# Substitutions in a Minibinder Against RlpA

RlpA is a bacterial endolytic transglycosylase, an enzyme that cuts the glycan strands of cell wall peptidoglycan.

Target sequence: MHGRPGRRSGPKDRDNRAGSASYYANRFQGRKTASGRPYHKDAMTAAHRTLPLGTWVRVTSVRNNRSVVVQINDRGPYYGGRIIDLSRAAATELDMLHSGTARVRLEVLPEPQETGPAPDRSDLIVAFN

The binder has 87 residues and starts as: DPEVDAAVREDYEAMTESLQADYGVKLDDPEVVKTLEEFKARMRKIFEAAKAAGEGVDEGELDDDVSEVIREYYHKLAKIIRRLLAQ

Here is the predicted structure of the unmutated complex.
């Protein structure tokens, strides 16, 4: 592996409001997240380097303007210029499973929020416990 | 190897950034330092193996291996730090 040239601790990188998103590989199903709860592919959750665990975030794909609301429950990603790793369900809502990645913009939301597709969609998935 | 050194340094910095965001502590306790050194050694081994195989780094495949080690060590370090904060 070559290092990540150009990856550095600039103000924009530390704020991480825009950048590349990826999603969890299938093998992480059931693995403990930083929150202590297991990763579930069907939950509307995500990993972020520094946003407080429990933070609600709207993730908007730059390519297609689709959005989802997720809760931060894990840490990462640390590689490839990525700013967020989405659950498979969240990535599905952004229509990014085929590409593996998407450019996104993040918007921190106040609590409480319903999980799932952002306001352009009527159906919401509510996580419990 | 400067390429490996840079990659390890980037992952180390990201790890410490996450821990500091979550716990707000100095990372100078001997057990924390030792565990961070173990983390760096594990990352270095992954990157050296990929380079020795003559492969260009495939971001998808190597990213999964790197992500697995990162999550493992985040949990190890978080457990140590929580124990220290409980003292």
């Amino acid at each position: 592996m070559h290092g990540r040239p150009g990856r550095r601790s600039g103000p924009k990188d530390r704020d991480n409001r825009a950048g590349s998103a990826s999603y969890y590989a299938n093998r992480f199903q059931g693995r403990k997240t930083a929150s202590g709860r297991p990763y579930h592919k069907d939950a509307m959750t995500a990993a972020h380097r520094t946003l407080p665990l429990g933070t609600w975030v709207r993730v908007t794909s730059v390519r297609n303007n689709r959005s989802v609301v997720v809760q931060i429950n894990d840490r990462g990603p640390y590689y490839g210029g990525r700013i967020i790793d989405l659950s498979r369900a969240a990535a599905t809502e952004l229509d990014m499973l085929h590409s593996g990645t998407a450019r996104v913009r993040l918007e921190v939301l106040p609590e409480p929020q319903e999980t799932g597709p952002a306001p352009d969609r009527s159906d919401l998935i509510v996580a419990f416990n | 190897d400067p390429e490996v050194d840079a990659a390890v340094r980037e992952d180390y910095e990201a790890m410490t950034e996450s821990l500091q965001a979550d716990y707000g502590v100095k990372l100078d306790d001997p057990e924390v330092v030792k565990t961070l050194e173990e983390f760096k050694a594990r990352m270095r081994k992954i990157f050296e193996a990929a380079k020795a195989a003559g492969e260009g780094v495939d971001e998808g495949e190597l990213d999964d291996d790197v992500s697995e080690v990162i999550r493992e060590y985040y949990h190890k370090l978080a457990k140590i730090i929580r124990r220290l904060l409980a003292q």

The site on RlpA consists largely of loops, with a few strand and helix residues. It mixes aromatic side chains (Phe28, Tyr78, Tyr79) with basic ones (Arg27, Arg31, Lys32, Arg49, Arg75, Arg82).

Each round alters the current lead, the best design so far, and compares the variant with it. All structures and binding effects described here are computed predictions, not laboratory measurements.

## Round 1: E10D

E10D shortens binder Glu10 in helix 1 while keeping its charge. Its contacts are unknown, because the starting design cannot be placed reliably on RlpA. The variant performs about the same in silico and is set aside, its placement still uncertain.

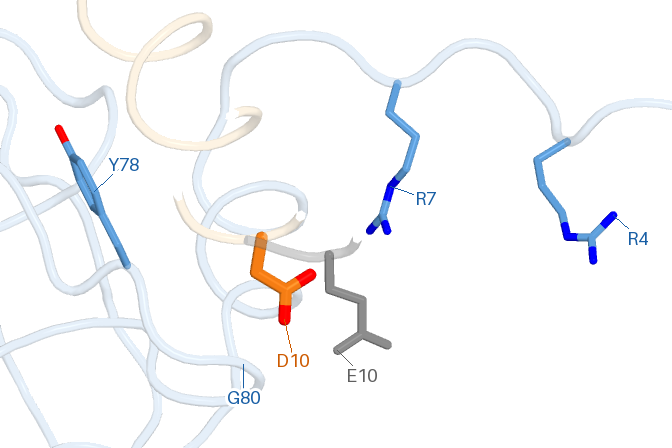
E10D, with the old side chain in gray, the new one in orange, and target Arg4, Arg7, Tyr78 and Gly80 in blue. Only one of the repeated predictions is pictured each time, with dashes for its possible hydrogen bonds; the text goes by what most predictions agree on, which may be fewer bonds.

## Round 2: A14F

A14F puts a large aromatic ring on binder Ala14 in helix 1, which has no assignable contacts. This design underperforms the current lead in silico. No dependable binding mode emerges, so crowding is only a guess.

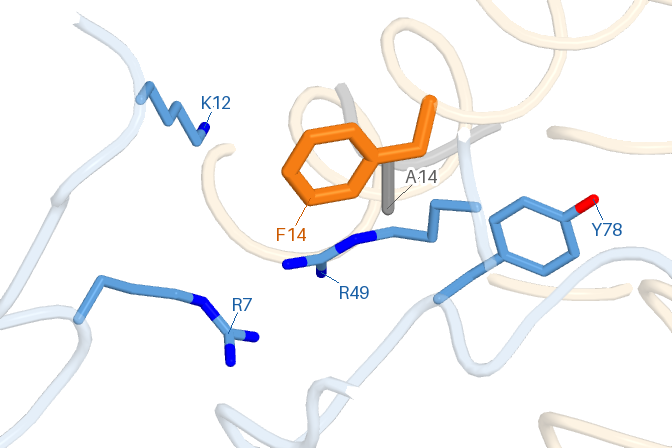
A14F near target Arg7, Lys12, Arg49 and Tyr78.

## Round 3: F47W

In helix 2, F47W enlarges the ring of binder Phe47, whose partners are likewise unknown. The variant underperforms in silico, and the modelled complex is too uncertain to say why.

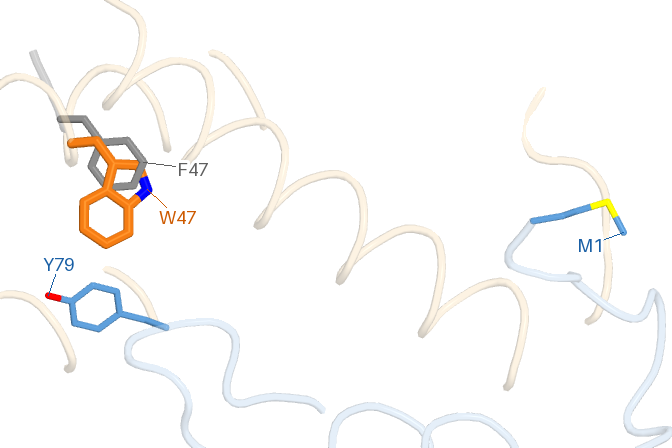
F47W with target Met1 and Tyr79.

## Round 4: S18Q

S18Q exchanges the small hydroxyl of binder Ser18, in the still unplaced helix 1, for a longer amide. In silico, it underperforms the current lead. Again there are no trustworthy contacts to interpret.

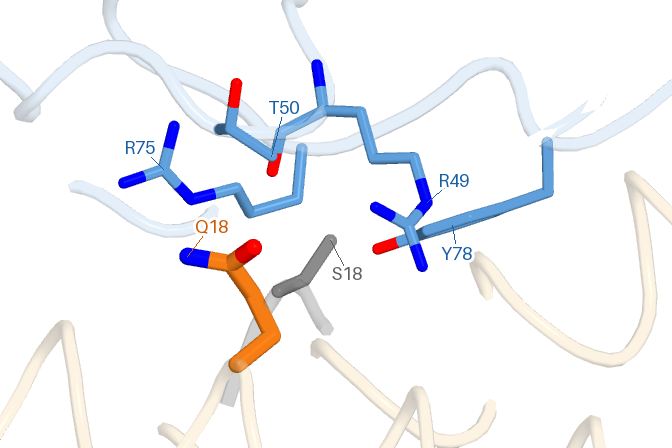
S18Q beside target Arg49, Thr50, Arg75 and Tyr78.

## Round 5: D11S

D11S turns binder Asp11 in helix 1, also without known contacts, into a small neutral residue. The variant outperforms the starting design by a wide margin in silico and becomes the current lead.

The binder now adopts a well-defined position. Its Ser11 hydrogen-bonds to the backbone of target Tyr78 through both main chain and side chain. A hydroxyl probably suits this close approach better than a carboxylate, which is costly to strip of water.

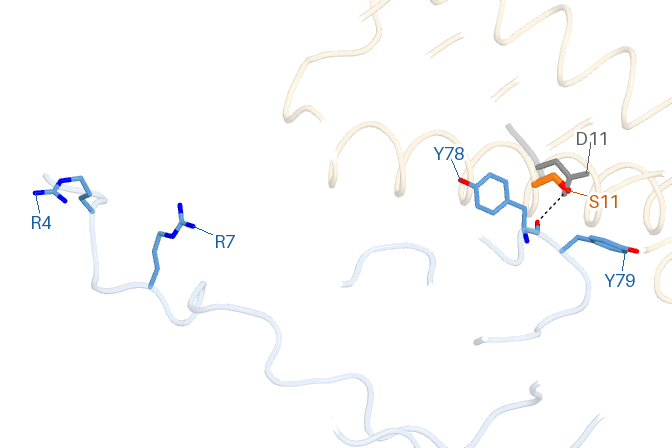
D11S with target Arg4, Arg7, Tyr78 and Tyr79.

## Round 6: E10Y and H75D

Binder Glu10 forms a salt bridge with target Arg49, rests against Tyr79 and hydrogen-bonds to the backbone of Gly80 and Gly81. Binder His75, in helix 3, leans on target Lys32. Together, E10Y and H75D underperform in silico.

Binder Tyr10 hydrogen-bonds to target Arg49 and contacts Tyr78 and Tyr79, but the charge pairing and glycine bonds are gone. The binder shifts, its Asp75 finds no lasting partner, and its Ser11 loses the main-chain bond. Either substitution could be responsible.

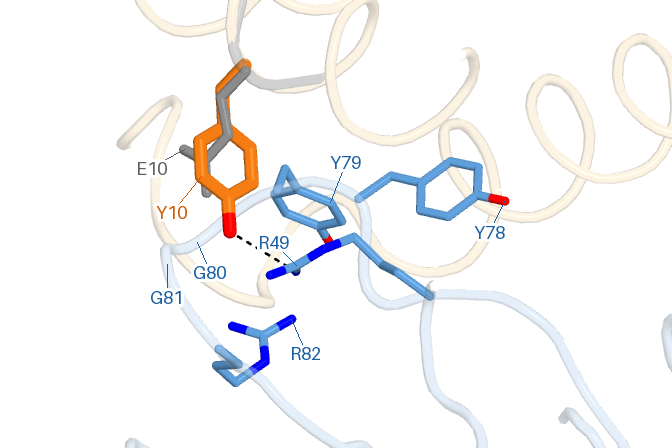
E10Y among target Arg49, Tyr78, Tyr79, Gly80, Gly81 and Arg82.

## Round 7: E59A

E59A trims binder Glu59 in helix 3, which only grazes target Tyr79. Performance in silico is essentially unchanged, and the current lead stays. Alanine makes the same marginal contact, suggesting that this acid contributes little.

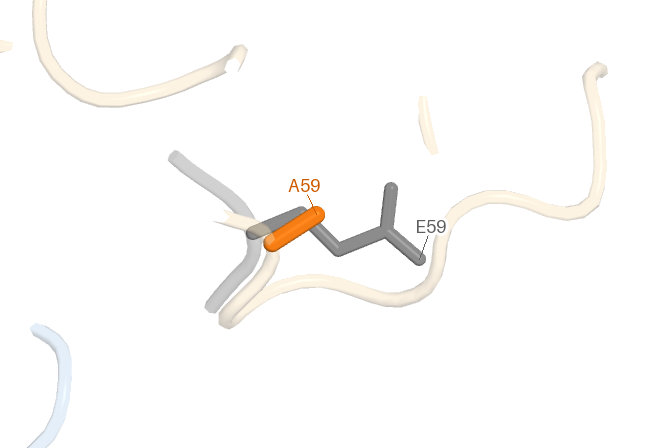
E59A, with no target residue near enough to be drawn.

## Round 8: E68F and H75N

In helix 3, binder Glu68 forms salt bridges with target Arg27 and Arg31, while binder His75 touches target Lys32. With E68F and H75N, the design roughly matches the current lead in silico and is not kept.

Binder Phe68 lies against target Arg27, Phe28 and Arg31, while binder Asn75 only skims the target. As the binder shifts, its Ala7, Glu17 and Asp65 gain contacts with target Tyr79, Thr50 and Arg27, respectively. It loses the Ser11 main-chain bond and a hydrogen bond from its Asp63 to target Tyr79. Gains and losses may cancel.

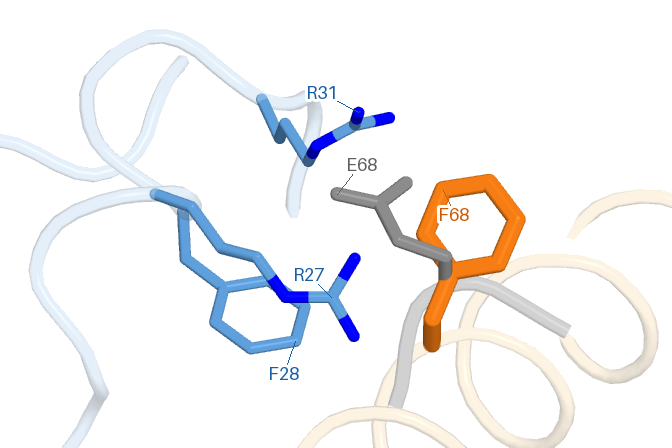
E68F facing target Arg27, Phe28 and Arg31.

## Round 9: D22E and E68D

D22E lengthens binder Asp22 in helix 1, which pairs with target Arg75. E68D shortens binder Glu68, the partner of target Arg27 and Arg31. The combination underperforms in silico.

The binder shifts, with its Glu22 still bridging to target Arg75 but its Asp68 reaching only target Arg31. Since charge is conserved, side-chain length likely matters at one or both positions.

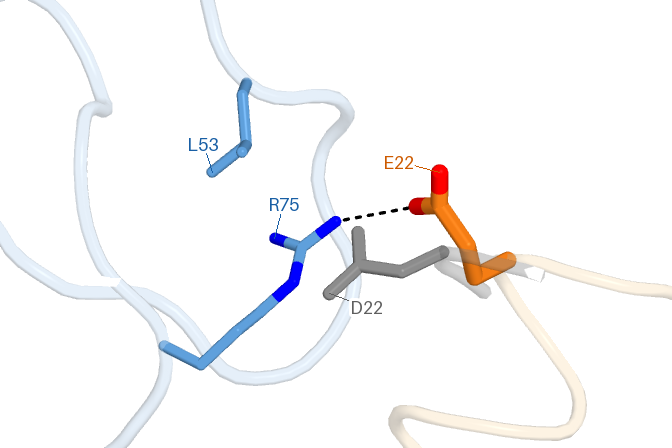
D22E beside target Leu53 and Arg75.

## Round 10: I70A

Binder Ile70 in helix 3 sits against target Tyr78, and I70A cuts it back to a methyl group. In silico, this variant far outperforms the current lead and replaces it.

Binder Ala70 still touches target Tyr78, and the binder settles differently. Its Ala7 meets target Tyr79, and its Glu17 and Asp65 form salt bridges with target Arg49 and Arg27, respectively. Binder Ser18 lets go of target Tyr78, and the main-chain bond of binder Ser11 disappears. Removing bulk plausibly permits a better overall fit that outweighs these losses.

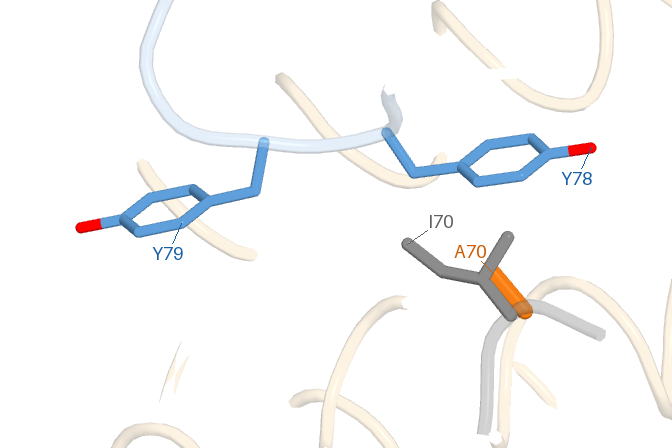
I70A next to target Tyr78 and Tyr79.

## Round 11: M15F

M15F puts a rigid ring in place of flexible binder Met15, a helix 1 neighbor of target Tyr78. The result underperforms in silico.

Phenylalanine keeps that contact, while binder Ser18 regains target Tyr78 and binder Glu17 meets target Thr50. However, binder Ala7 and Ala14 part from target Tyr79 and Arg49, respectively. The ring may disturb how helix 1 lies.

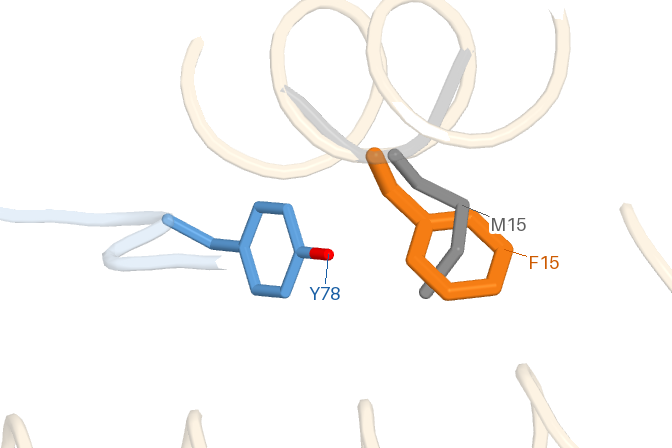
M15F against target Tyr78.

## Round 12: A14V and D22E

A14V adds branching to binder Ala14, which nestles against target Arg49 and Tyr78. D22E again extends the acid paired with target Arg75. This pair underperforms the current lead in silico.

Both positions keep their partners and binder Glu22 adds target Leu53, but binder Glu17 loses its bridge to target Arg49. A preference for short side chains would fit rounds 2 and 9, although neither substitution is isolated here.

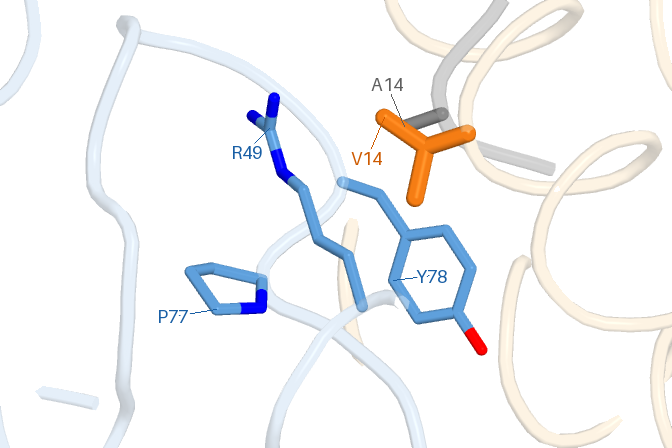
A14V with target Arg49, Pro77 and Tyr78.

## Round 13: H75Y

Binder His75 now contacts target Lys32 and Thr33 and hydrogen-bonds to the Lys32 backbone. H75Y, which gives it a longer aromatic side chain, underperforms severely in silico.

Tyrosine touches the same residues, but its hydrogen bond moves to the backbone of target Thr33. The compact imidazole probably fits this strand better, though the contacts alone do not explain so large a drop.

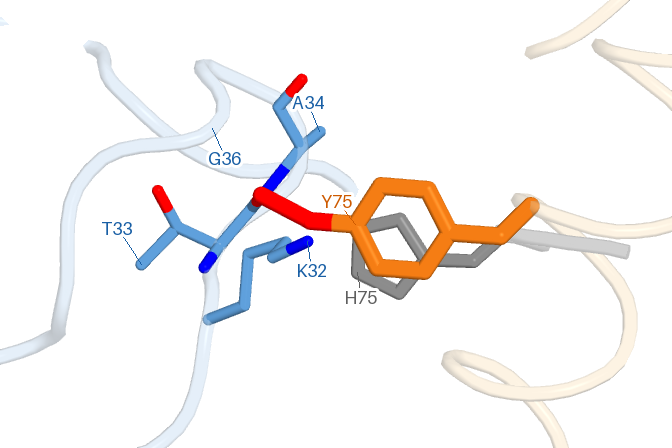
H75Y alongside target Lys32, Thr33, Ala34 and Gly36.

## Round 14: E61Q

E61Q neutralizes binder Glu61 in helix 3, which brushes target Arg27. The variant is about level with the current lead in silico and is not adopted. Glutamine is equally peripheral, so charge here appears unimportant.

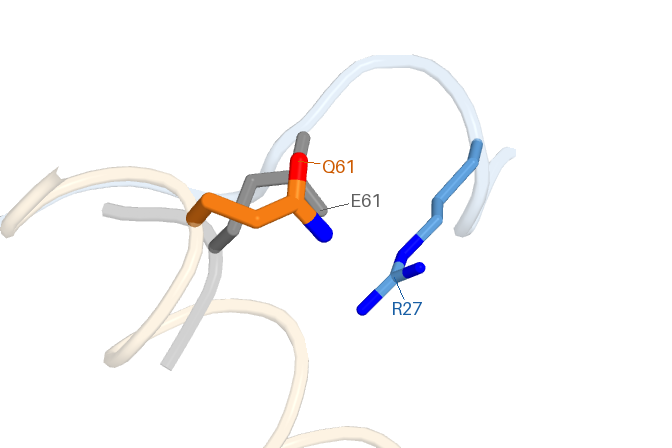
E61Q near target Arg27.

## Round 15: D65W

D65W replaces binder Asp65 in helix 3, a salt-bridge partner of target Arg27, with a bulky indole. Little changes in silico, and the current lead stands.

Tryptophan hardly reaches target Arg27, but binder Asp64 takes over the bridge, which may cushion the substitution. Binder Asp64 and Ser67 leave target Phe28, and binder Glu17 loses its bridge to target Arg49, with no evident net cost.

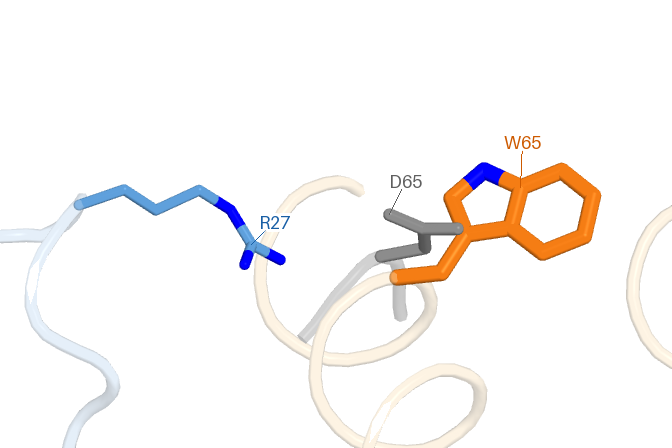
D65W beside target Arg27.

## Round 16: D22K

D22K reverses the charge of binder Asp22, which pairs with target Arg75. The design underperforms by a large margin in silico.

The salt bridge vanishes, leaving lysine in faint contact with target Leu53 and Arg75. Trading attraction for repulsion beside the arginine is the likely cause.

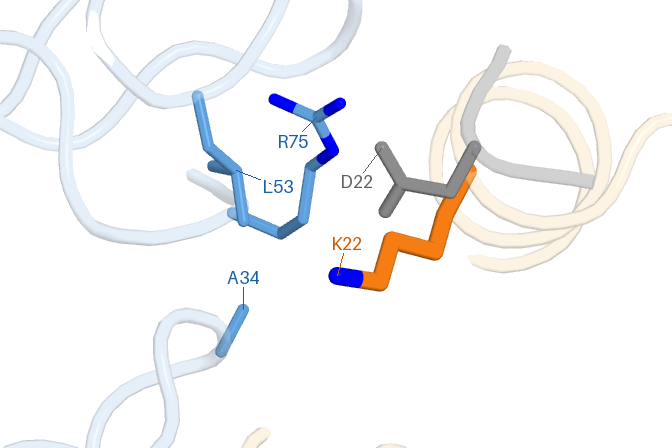
D22K with target Ala34, Leu53 and Arg75.

## Round 17: D63Y and R71M

In helix 3, binder Asp63 forms a salt bridge with target Arg82. Binder Arg71 pairs with target Asp74 and lies against target Tyr24 and Phe28. Combined, D63Y and R71M outperform the current lead in silico and are carried forward.

Those salt bridges are lost. Instead, binder Tyr63 fits against target Ser22, Tyr79, Arg82 and Asp85, hydrogen-bonding to Ser22 and Asp85, while binder Met71 keeps a nonpolar contact with target Phe28. Broader packing and new hydrogen bonds may repay the lost charge pairs, but neither substitution can be credited alone.

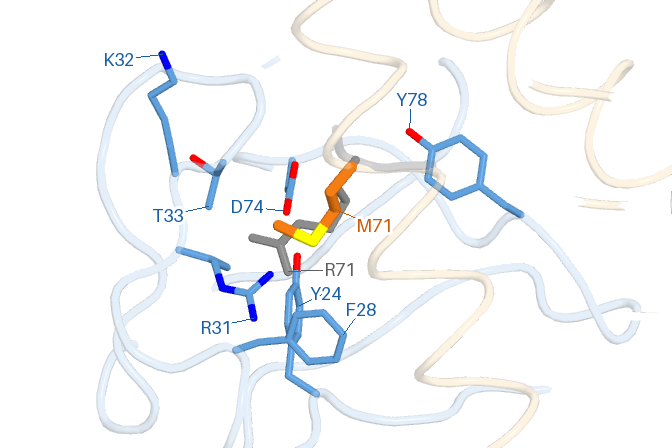
R71M amid target residues including Tyr24, Phe28, Asp74 and Tyr78.

## What RlpA wants from a binder

The best design overall carries D11S, D63Y, I70A and R71M. It far outperforms the starting design in silico, and its interface is predicted with confidence.

Final sequence: DPEVDAAVRESYEAMTESLQADYGVKLDDPEVVKTLEEFKARMRKIFEAAKAAGEGVDEGELYDDVSEVAMEYYHKLAKIIRRLLAQ

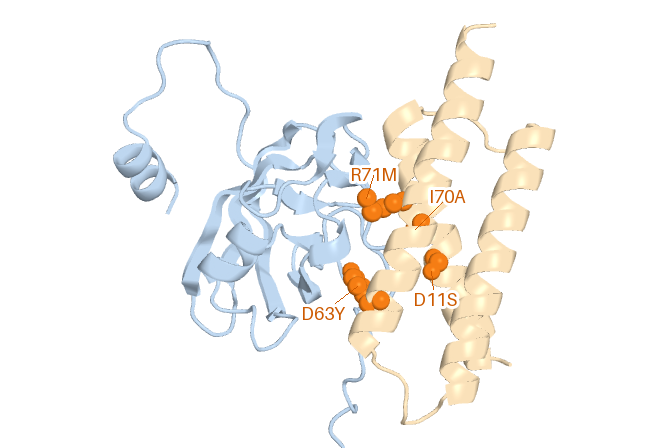
The final complex, with the target in pale blue, the binder in pale orange and side chains that differ from the start as orange spheres.

The predictions favor small side chains around target Tyr78. Serine at binder position 11 and alanine at 70 give the largest gains, with binder Ala14 and Met15 completing the surroundings. Target Tyr79 is met by binder Ala7, Phe47, Leu62, Tyr63 and Val66. A hydrogen-bonding tyrosine at binder position 63 and a nonpolar methionine at 71 are favored as a pair.

Around this center, the modelled interface matches acids to arginines: binder Glu10 and Glu17 to target Arg49, binder Asp22 to target Arg75, and binder Glu68 to target Arg27 and Arg31. The case is clearest for binder Asp22, whereas the acids at binder positions 59, 61 and 65 each tolerate the replacement tried. Histidine suits binder position 75, beside the target Lys32 backbone.

The predictions argue against a positive charge at binder position 22, aspartate at 11, tyrosine at 75, and extra bulk at 14, 15 or 70, where the binder closes around target Tyr78.